A loop threonine, hydrogen-bonded through both backbone and side chain to a binder glutamine, marks this site on a helicase ATP-binding domain-containing protein from Bacteroidaceae. The starting design, a 76-residue minibinder, also pairs its first and third strands with the target's backbone.

Target sequence: MKNIIEFGKGITYLNEVTEYKLNGILIKDKFSLPNGIFNKVLTGCGGTTIALEDNRKTIICSPRITLLKNKHEQYPNTMLVIGGINKSEIANYIDSVDIPKILVTYDSLYKVLDIITDMNNWHIVVDEFQCILTDSSLKSVTEMNFLYGLTGIKNITFMSATPLLNKYISQIDMLKDMPYYECKFTDTYKVNVFRRKVNKPVNKGIEIIEMY

Starting design: SDDDEEYDALPGLILFPRPDGSIHVQMIVTLLDEDENVVAIRIVAAPAKDLADVPRVVRRHSPEIDPDVAKALLNL

This is the structural model for those sequences.
Amino acid sequence: MKNIIEFGKGITYLNEVTEYKLNGILIKDKFSLPNGIFNKVLTGCGGTTIALEDNRKTIICSPRITLLKNKHEQYPNTMLVIGGINKSEIANYIDSVDIPKILVTYDSLYKVLDIITDMNNWHIVVDEFQCILTDSSLKSVTEMNFLYGLTGIKNITFMSATPLLNKYISQIDMLKDMPYYECKFTDTYKVNVFRRKVNKPVNKGIEIIEMY
Amino acid sequence: SDDDEEYDALPGLILFPRPDGSIHVQMIVTLLDEDENVVAIRIVAAPAKDLADVPRVVRRHSPEIDPDVAKALLNL
């Protein structure tokens, strides 16, 4: 079932939202990332920003080290967990702050998960989720092992701006029954363009490039 | 993969004005095989200085998008 989240006029960033509609029902509140599959539709609309700014213990997992470093510079009370960080350093950070915010790469996520004993009190954001959906087989051993490591986590958001994301999700048993959310921004203008034949191959999978 | 295979490119364009007058240009190219299966999706997001700058941004980053469609946006 597709859930539609509608943002009103003048909204360009998710952290500016003070009201929105969920399936046509008005909610007068700040927007929080929902648990499940979240298609943000627009790249750069602040999905990680609202996770960093809310009042939840948060793990933000991303394949982009540069994005994580930039967010760590903007939010110095976060911890950046990349290669070379050990589990005792992570545990010390968690004990040092009231609301920990952890910025972690996909490859390092296991270090964070291994030390957290109260996972139901945490929110996990798997950003750029299309990166683990990238081949035509849809089920490489590495991708499935990453997903199995997340089994049983209740407060988790898989976030992407990929069109047709629900089609990819429907083929993955762990994910197909999760709630699916898609954003609608009032001020966007979509243009339908005609199909074109191409004969130069491109790499299979999903790629998102931000030129900012 | 086979380098000689033909694909349909299904381009899409999302424009989103920002408060400073610039335009967020989100260029989407979906590649379909002969059976209408999605085999690739490429998204490039880049700023345009204003609406008149959008055709330049589209041509530079996603030439698969038809220039006549990008030009039609200038008539909005």

All structures and changes in binding here are computed, not measured. Mutated residues belong to the binder, and the partners they touch belong to the target. Each design is made from the current lead, initially the starting design.

## Design 1

His24, in the second strand, hydrogen-bonds to Tyr212 and lies against it; Leu73, in the second helix, touches Val191. How do His24→Arg and Leu73→Thr affect binding strength?

Prediction: It decreases. Arg24 trades Tyr212 for a hydrogen bond to Thr43 and a salt bridge with Glu210, Thr73 keeps Val191, and binder Phe16 loses Asp187. These contacts do not clearly explain the decline.

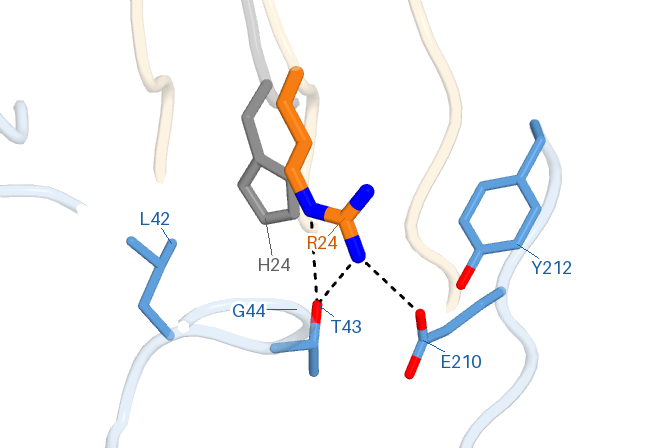
His24→Arg, with the old side chain gray, the new one orange, and target residues including Thr43, Glu210 and Tyr212 blue. Only one of the repeated predictions is pictured each time, with dashes for its possible hydrogen bonds; the text follows the consensus of the predictions, so the two can differ.

## Design 2

Gln26 hydrogen-bonds to Val41 and Thr43, Ala46 rests on Met211, and Glu64 has a backbone hydrogen bond to Arg196. Does a design with Gln26→Leu, Ala46→Met and Glu64→Lys at least match the current lead?

Prediction: No, it falls far short. No reliable pose emerges. Leucine cannot make glutamine's side-chain hydrogen bonds, a plausible cost, but any of the three mutations could contribute.

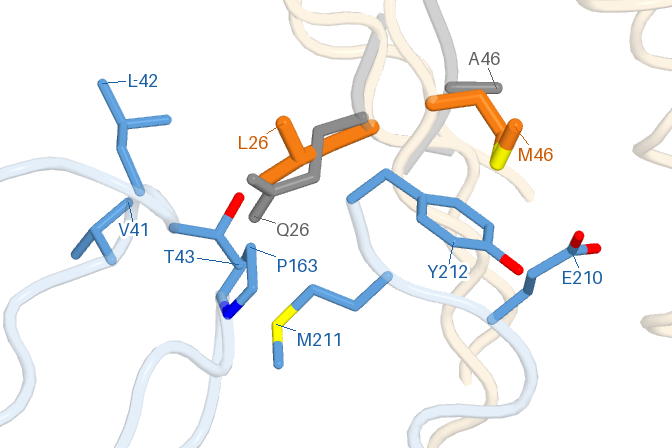
Gln26→Leu and Ala46→Met, with target Val41, Thr43 and Met211.

## Design 3

Loop residues Val38 and Leu76 lie against Tyr168 and Tyr189, respectively. What is the expected effect of Val38→Thr and Leu76→Thr?

Prediction: Essentially none, and the current lead stays. Thr38 only grazes Leu164 and Tyr168, while Thr76 keeps Tyr189. Both positions appear to tolerate a small polar side chain.

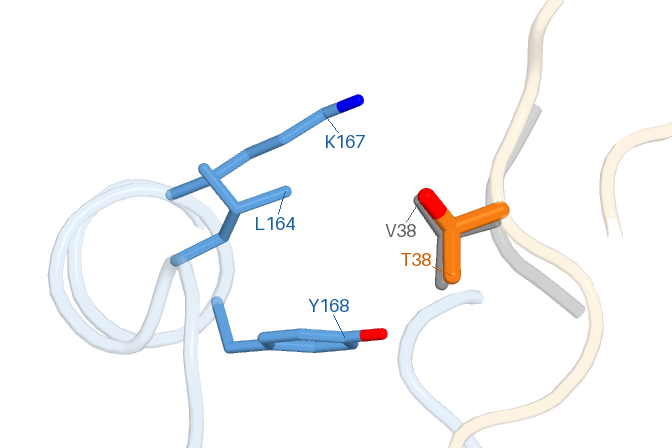
Val38→Thr, with target Leu164, Lys167 and Tyr168.

## Design 4

Phe16 sits among Thr12, Leu42, Asp187 and Thr188; Ile28 touches Pro163, and Leu73 touches Val191. Where does a design with Phe16→Met, Ile28→Thr and Leu73→Thr rank?

Prediction: About level with the current lead, which is retained. Flexible Met16 keeps the ring's partners and adds Phe185, Thr28 holds Pro163, and Thr73 just brushes Val191. An aromatic ring seems unnecessary at position 16.

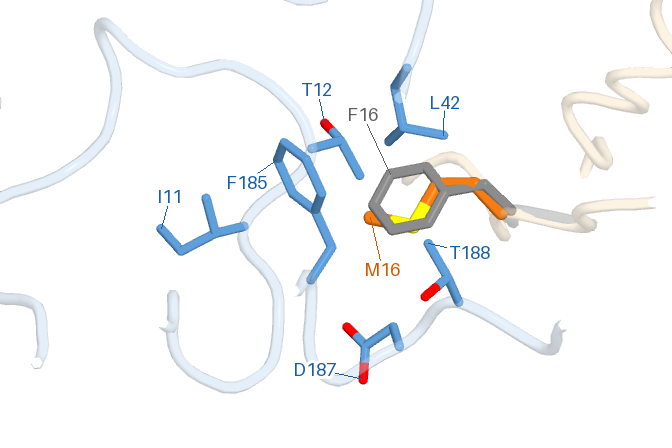
Phe16→Met, with target Thr12, Leu42, Phe185 and Thr188.

## Design 5

His24 contacts Tyr212, and the backbone of Ala45 pairs with Ile209 and Met211. What do His24→Asn and Ala45→Tyr do to binding strength?

Prediction: It drops. The binder cannot be placed with confidence, so the cause is uncertain. A bulky tyrosine may crowd the paired strands, or asparagine may be too short to find a partner.

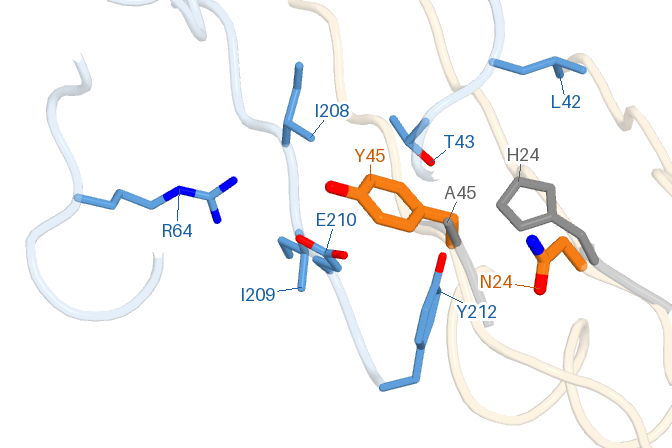
Ala45→Tyr and His24→Asn, with target Thr43, Ile209 and Tyr212.

## Design 6

Gly12 scarcely reaches Val193, Phe16 lies against the patch around Thr12 and Thr188, and His24 bonds to Tyr212. Is a design with Gly12→Asn, Phe16→Met and His24→Arg at least as good as the current lead?

Prediction: Yes, it is far better and becomes the current lead. Asn12 reaches Pro163, Met16 keeps Thr12 and Thr188, and Arg24 hydrogen-bonds to Thr43 while pairing its positive charge with Glu210. Binder Leu13, Val38 and Ile41 find new partners. Met16 and Arg24 appear in earlier designs without a gain, which suggests a role for Asn12 or the combination, though nothing isolates it.

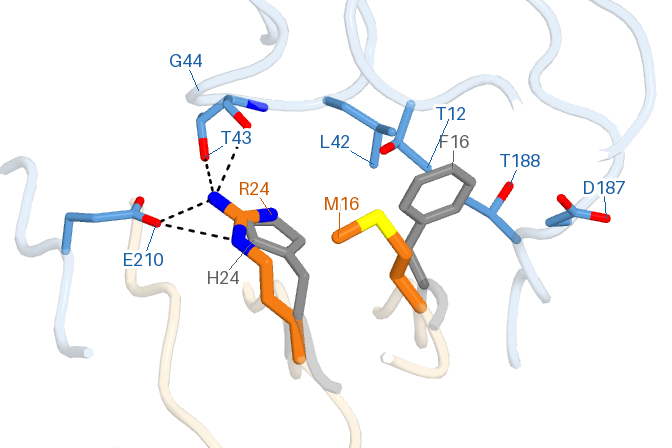
Phe16→Met and His24→Arg, with target Thr12, Thr43, Thr188 and Glu210.

## Design 7

Ile14, in the first strand, rests on Thr188; helical Ala72 skims Val191 and Asn192. What should Ile14→Leu and Ala72→Gly do to binding?

Prediction: They should enhance it, and both are carried forward. Leu14 lies against Lys190, while Gly72 remains marginal. Leucine's different branching may suit the lysine's hydrocarbon stem, but the two mutations cannot be separated.

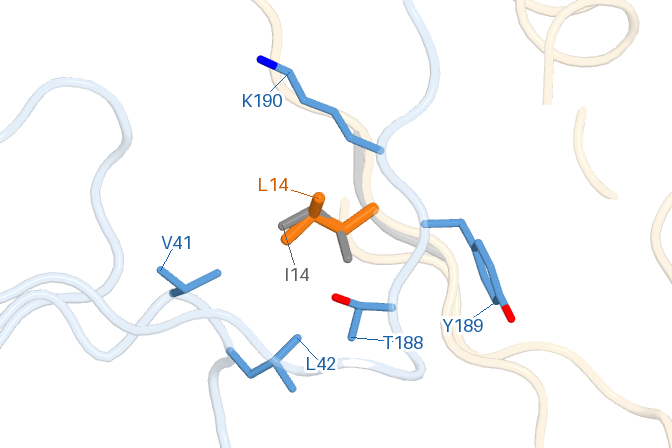
Ile14→Leu, with target Thr188, Tyr189 and Lys190.

## Design 8

In the third strand, Val39 pairs with the backbone of Gly205 and Val44 leans on Ile209. How does a design with Val39→Leu and Val44→Leu rank?

Prediction: Below the current lead. Both contacts vanish, leaving the leucines faintly touching Thr134 and Glu207, and binder Ile41 loses Ile206. Compact, beta-branched valine probably supports this strand better.

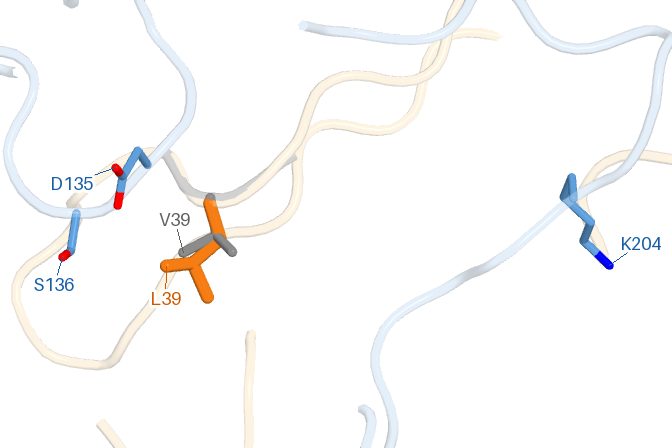
Val39→Leu, with target Asp135, Ser136 and Lys204.

## Design 9

Asp8 forms salt bridges with Arg195 and Lys197; Arg24 engages Thr43 and Glu210. What is the impact of Asp8→Glu and Arg24→Lys?

Prediction: Binding strength is about unchanged, and neither is kept. Glu8 touches both partners but bridges only to Arg195. Lys24 meets Leu42 and the Thr43 backbone, giving up Glu210. Preserving the charges may be enough here.

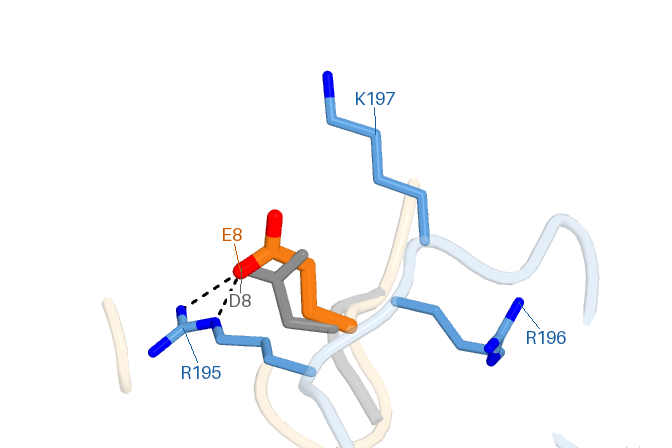
Asp8→Glu, with target Arg195, Arg196 and Lys197.

## Design 10

Met16 touches Thr12, Leu42 and Thr188, Arg24 holds Thr43 and Glu210, and Ile28 meets Pro163. Can a design with Met16→Lys, Arg24→Asn and Ile28→Asp equal the current lead?

Prediction: No, it falls short. Lys16 gains a salt bridge with Asp187, but Asn24 has no lasting partner and Asp28 sets a charge against nonpolar Pro163. Either of the latter changes could outweigh the new bridge.

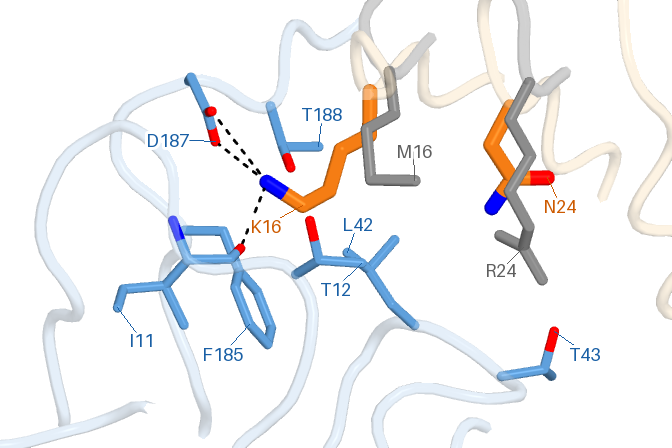
Met16→Lys and Arg24→Asn, with target Leu42, Thr43 and Asp187.

## Design 11

Leu15 pairs with the Tyr189 backbone and touches Val191, Pro17 rests on Tyr189, and Pro63 grazes Arg196. What effect is expected from Leu15→Gly, Pro17→Asn and Pro63→Ser?

Prediction: Greatly diminished binding. Gly15 keeps its pairing but loses Val191, Asn17 pairs with Asp187, and Ser63 makes no stable contact. Binder Arg24, Glu64 and Ile65 also lose interactions. Adding glycine while removing prolines may leave the backbone too flexible.

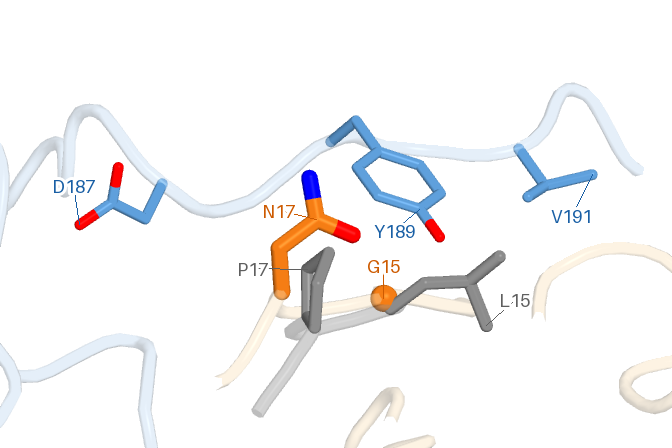
Leu15→Gly and Pro17→Asn, with target Asp187, Tyr189 and Val191.

## Design 12

Ala9 pairs with the Arg196 backbone and nestles against Val198; Leu32 lightly touches Tyr168 and Arg195. Where do Ala9→Lys and Leu32→Tyr place the design?

Prediction: Far below the current lead. There is no trustworthy pose to inspect. Lysine might bring unwelcome bulk and positive charge to the target's basic stretch from Arg195 to Lys197, though tyrosine may also interfere.

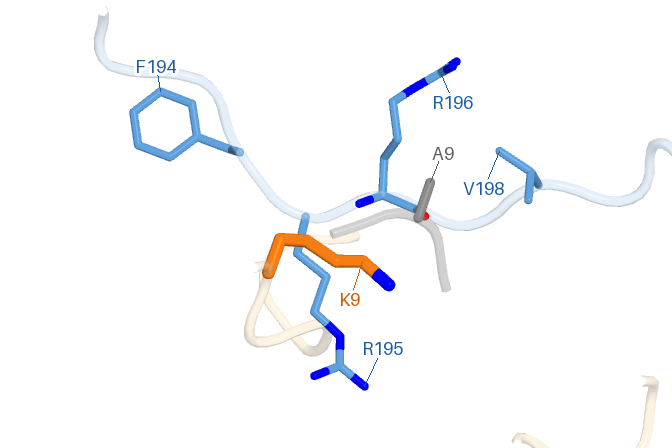
Ala9→Lys, laid onto the earlier design's pose, with target Arg195, Arg196 and Val198.

## Design 13

Leu10 lies along Arg195, while Gln26 touches Leu42 and hydrogen-bonds to Val41 and Thr43. How does binding strength respond to Leu10→Phe and Gln26→Val?

Prediction: It falls sharply. The pose is unresolved, as in Design 2. Both designs make position 26 nonpolar, suggesting that its hydrogen bonds matter, although neither changes it alone.

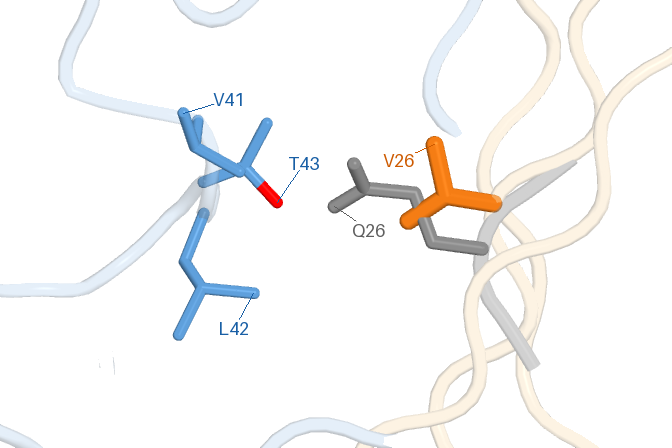
Gln26→Val, with target Val41, Leu42 and Thr43.

## Design 14

Asp8 bridges to Arg195 and Lys197, and Asn12 touches Pro163. Does a design with Asp8→Glu and Asn12→Pro measure up to the current lead?

Prediction: No, it is weaker. Pro12 still touches Pro163, but the pose shifts: binder Tyr7 and Ala9 lose their backbone pairing, and binder Glu6 and Glu8 pair instead. Since Design 9 tolerates Glu8, the likelier cause is proline, which fits strands poorly.

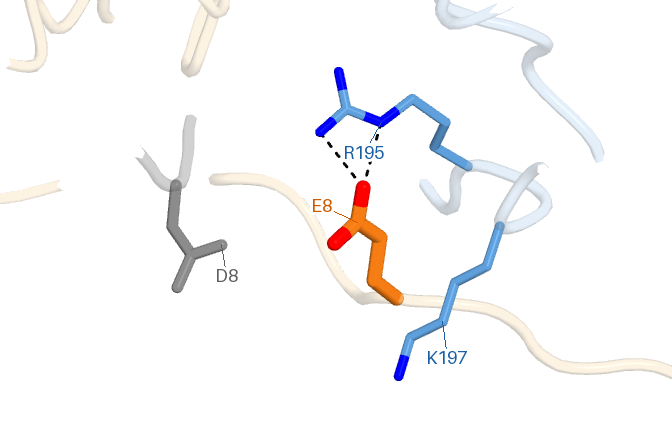
Asp8→Glu, with the old binder laid onto the new pose beside target Arg195 and Lys197.

## Design 15

Leu32 skims Tyr168 and Arg195, Glu36 forms a salt bridge with Arg195, and Pro67 rests on Arg196. What is expected of Leu32→Phe, Glu36→Asp and Pro67→Arg?

Prediction: Diminished binding. Phe32 packs more fully and Asp36 adds a bridge to Lys167, but Arg67 finds no steady partner and binder Ile65 loses Val193. Disturbing the second helix may cost more than the new contacts return.

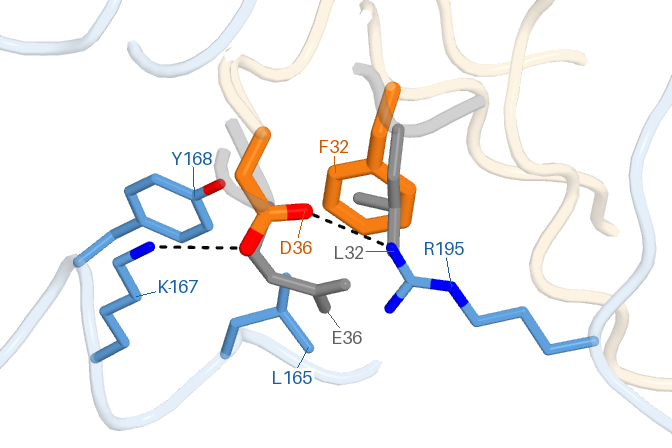
Glu36→Asp and Leu32→Phe, with target Lys167, Tyr168 and Arg195.

## Design 16

Glu36 bridges to Arg195, Ile43 meets Ile208 within the paired strands, and Pro63 brushes Arg196. How does a design with Glu36→Pro, Ile43→Leu and Pro63→Thr rank?

Prediction: Far below the current lead. Leu43 preserves the pairing, but Pro36 loses the bridge and Thr63 barely reaches Val202. Binder Arg24, Glu64 and Ile65 lose the same interactions as in Design 11, hinting that Pro63 helps position the second helix.

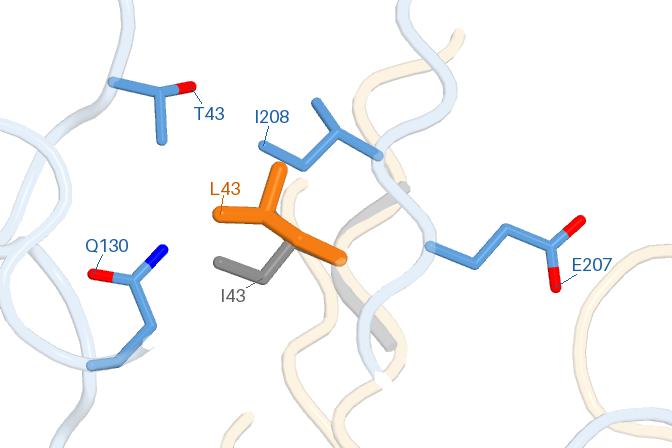
Ile43→Leu, with target Thr43, Glu207 and Ile208.

## Design 17

Ala40 sits against Lys204, and Glu64 makes a backbone hydrogen bond to Arg196. What impact do Ala40→Glu and Glu64→Lys have?

Prediction: Binding strength decreases greatly. The pose shifts, both new residues make only glancing contacts, and binder Val39 loses its pairing with Gly205. Glutamate may be too large at position 40, or the target's basic residues may repel Lys64.

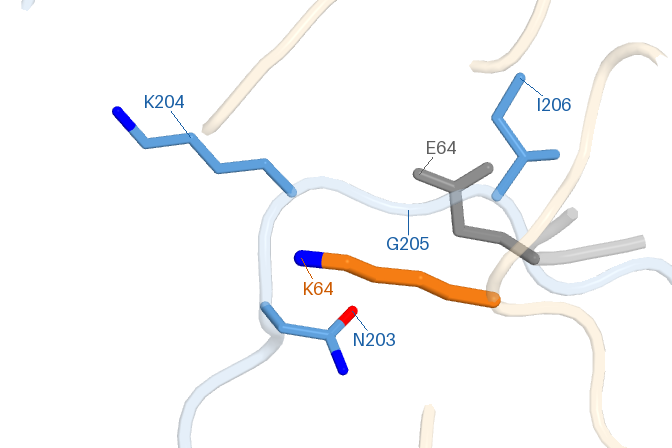
Glu64→Lys, with the old binder laid onto the new pose beside target Asn203, Lys204 and Ile206.

## What the predictions favor

The best overall is Design 7, carrying Gly12→Asn, Ile14→Leu, Phe16→Met, His24→Arg and Ala72→Gly. It is predicted to bind far better than the start, with a confidently modelled interface.

Final sequence: SDDDEEYDALPNLLLMPRPDGSIRVQMIVTLLDEDENVVAIRIVAAPAKDLADVPRVVRRHSPEIDPDVAKGLLNL

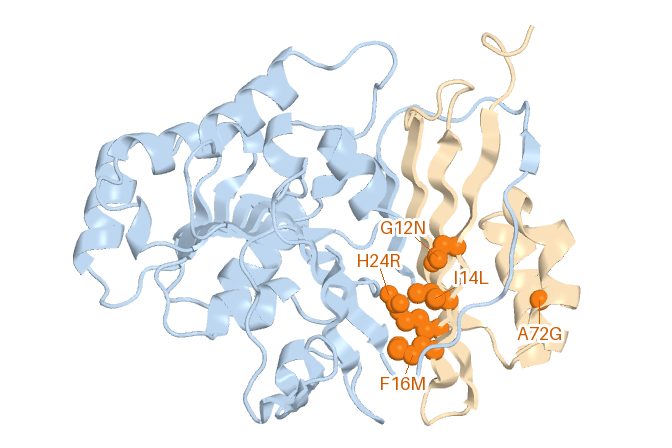
The final complex, with the target pale blue, the binder pale orange, and side chains that differ from the start as orange spheres.

The predictions favor a binder built on backbone pairing: its first strand follows target Tyr189 to Val198, and its third follows Gly205 to Met211. Because mutations come in groups, individual preferences are inferences. Along these binder strands, they point to alanine at 9, 40 and 45, valine at 39 and 44, asparagine at 12, leucine at 14 and 15, and a hydrophobic residue such as methionine at 16.

Around target Thr43, the favored binder residues are glutamine at 26 and a long, positive side chain at 24. Acidic residues at binder positions 8 and 36 complement target Arg195.

Designs fare worse in the predictions when they make position 26 nonpolar, put proline at 12 or glycine at 15, replace the prolines at 63 or 67, or add positive charge at 9 or 64. Extra side-chain contacts do not reliably compensate for disturbed strand pairing or lost helix contacts.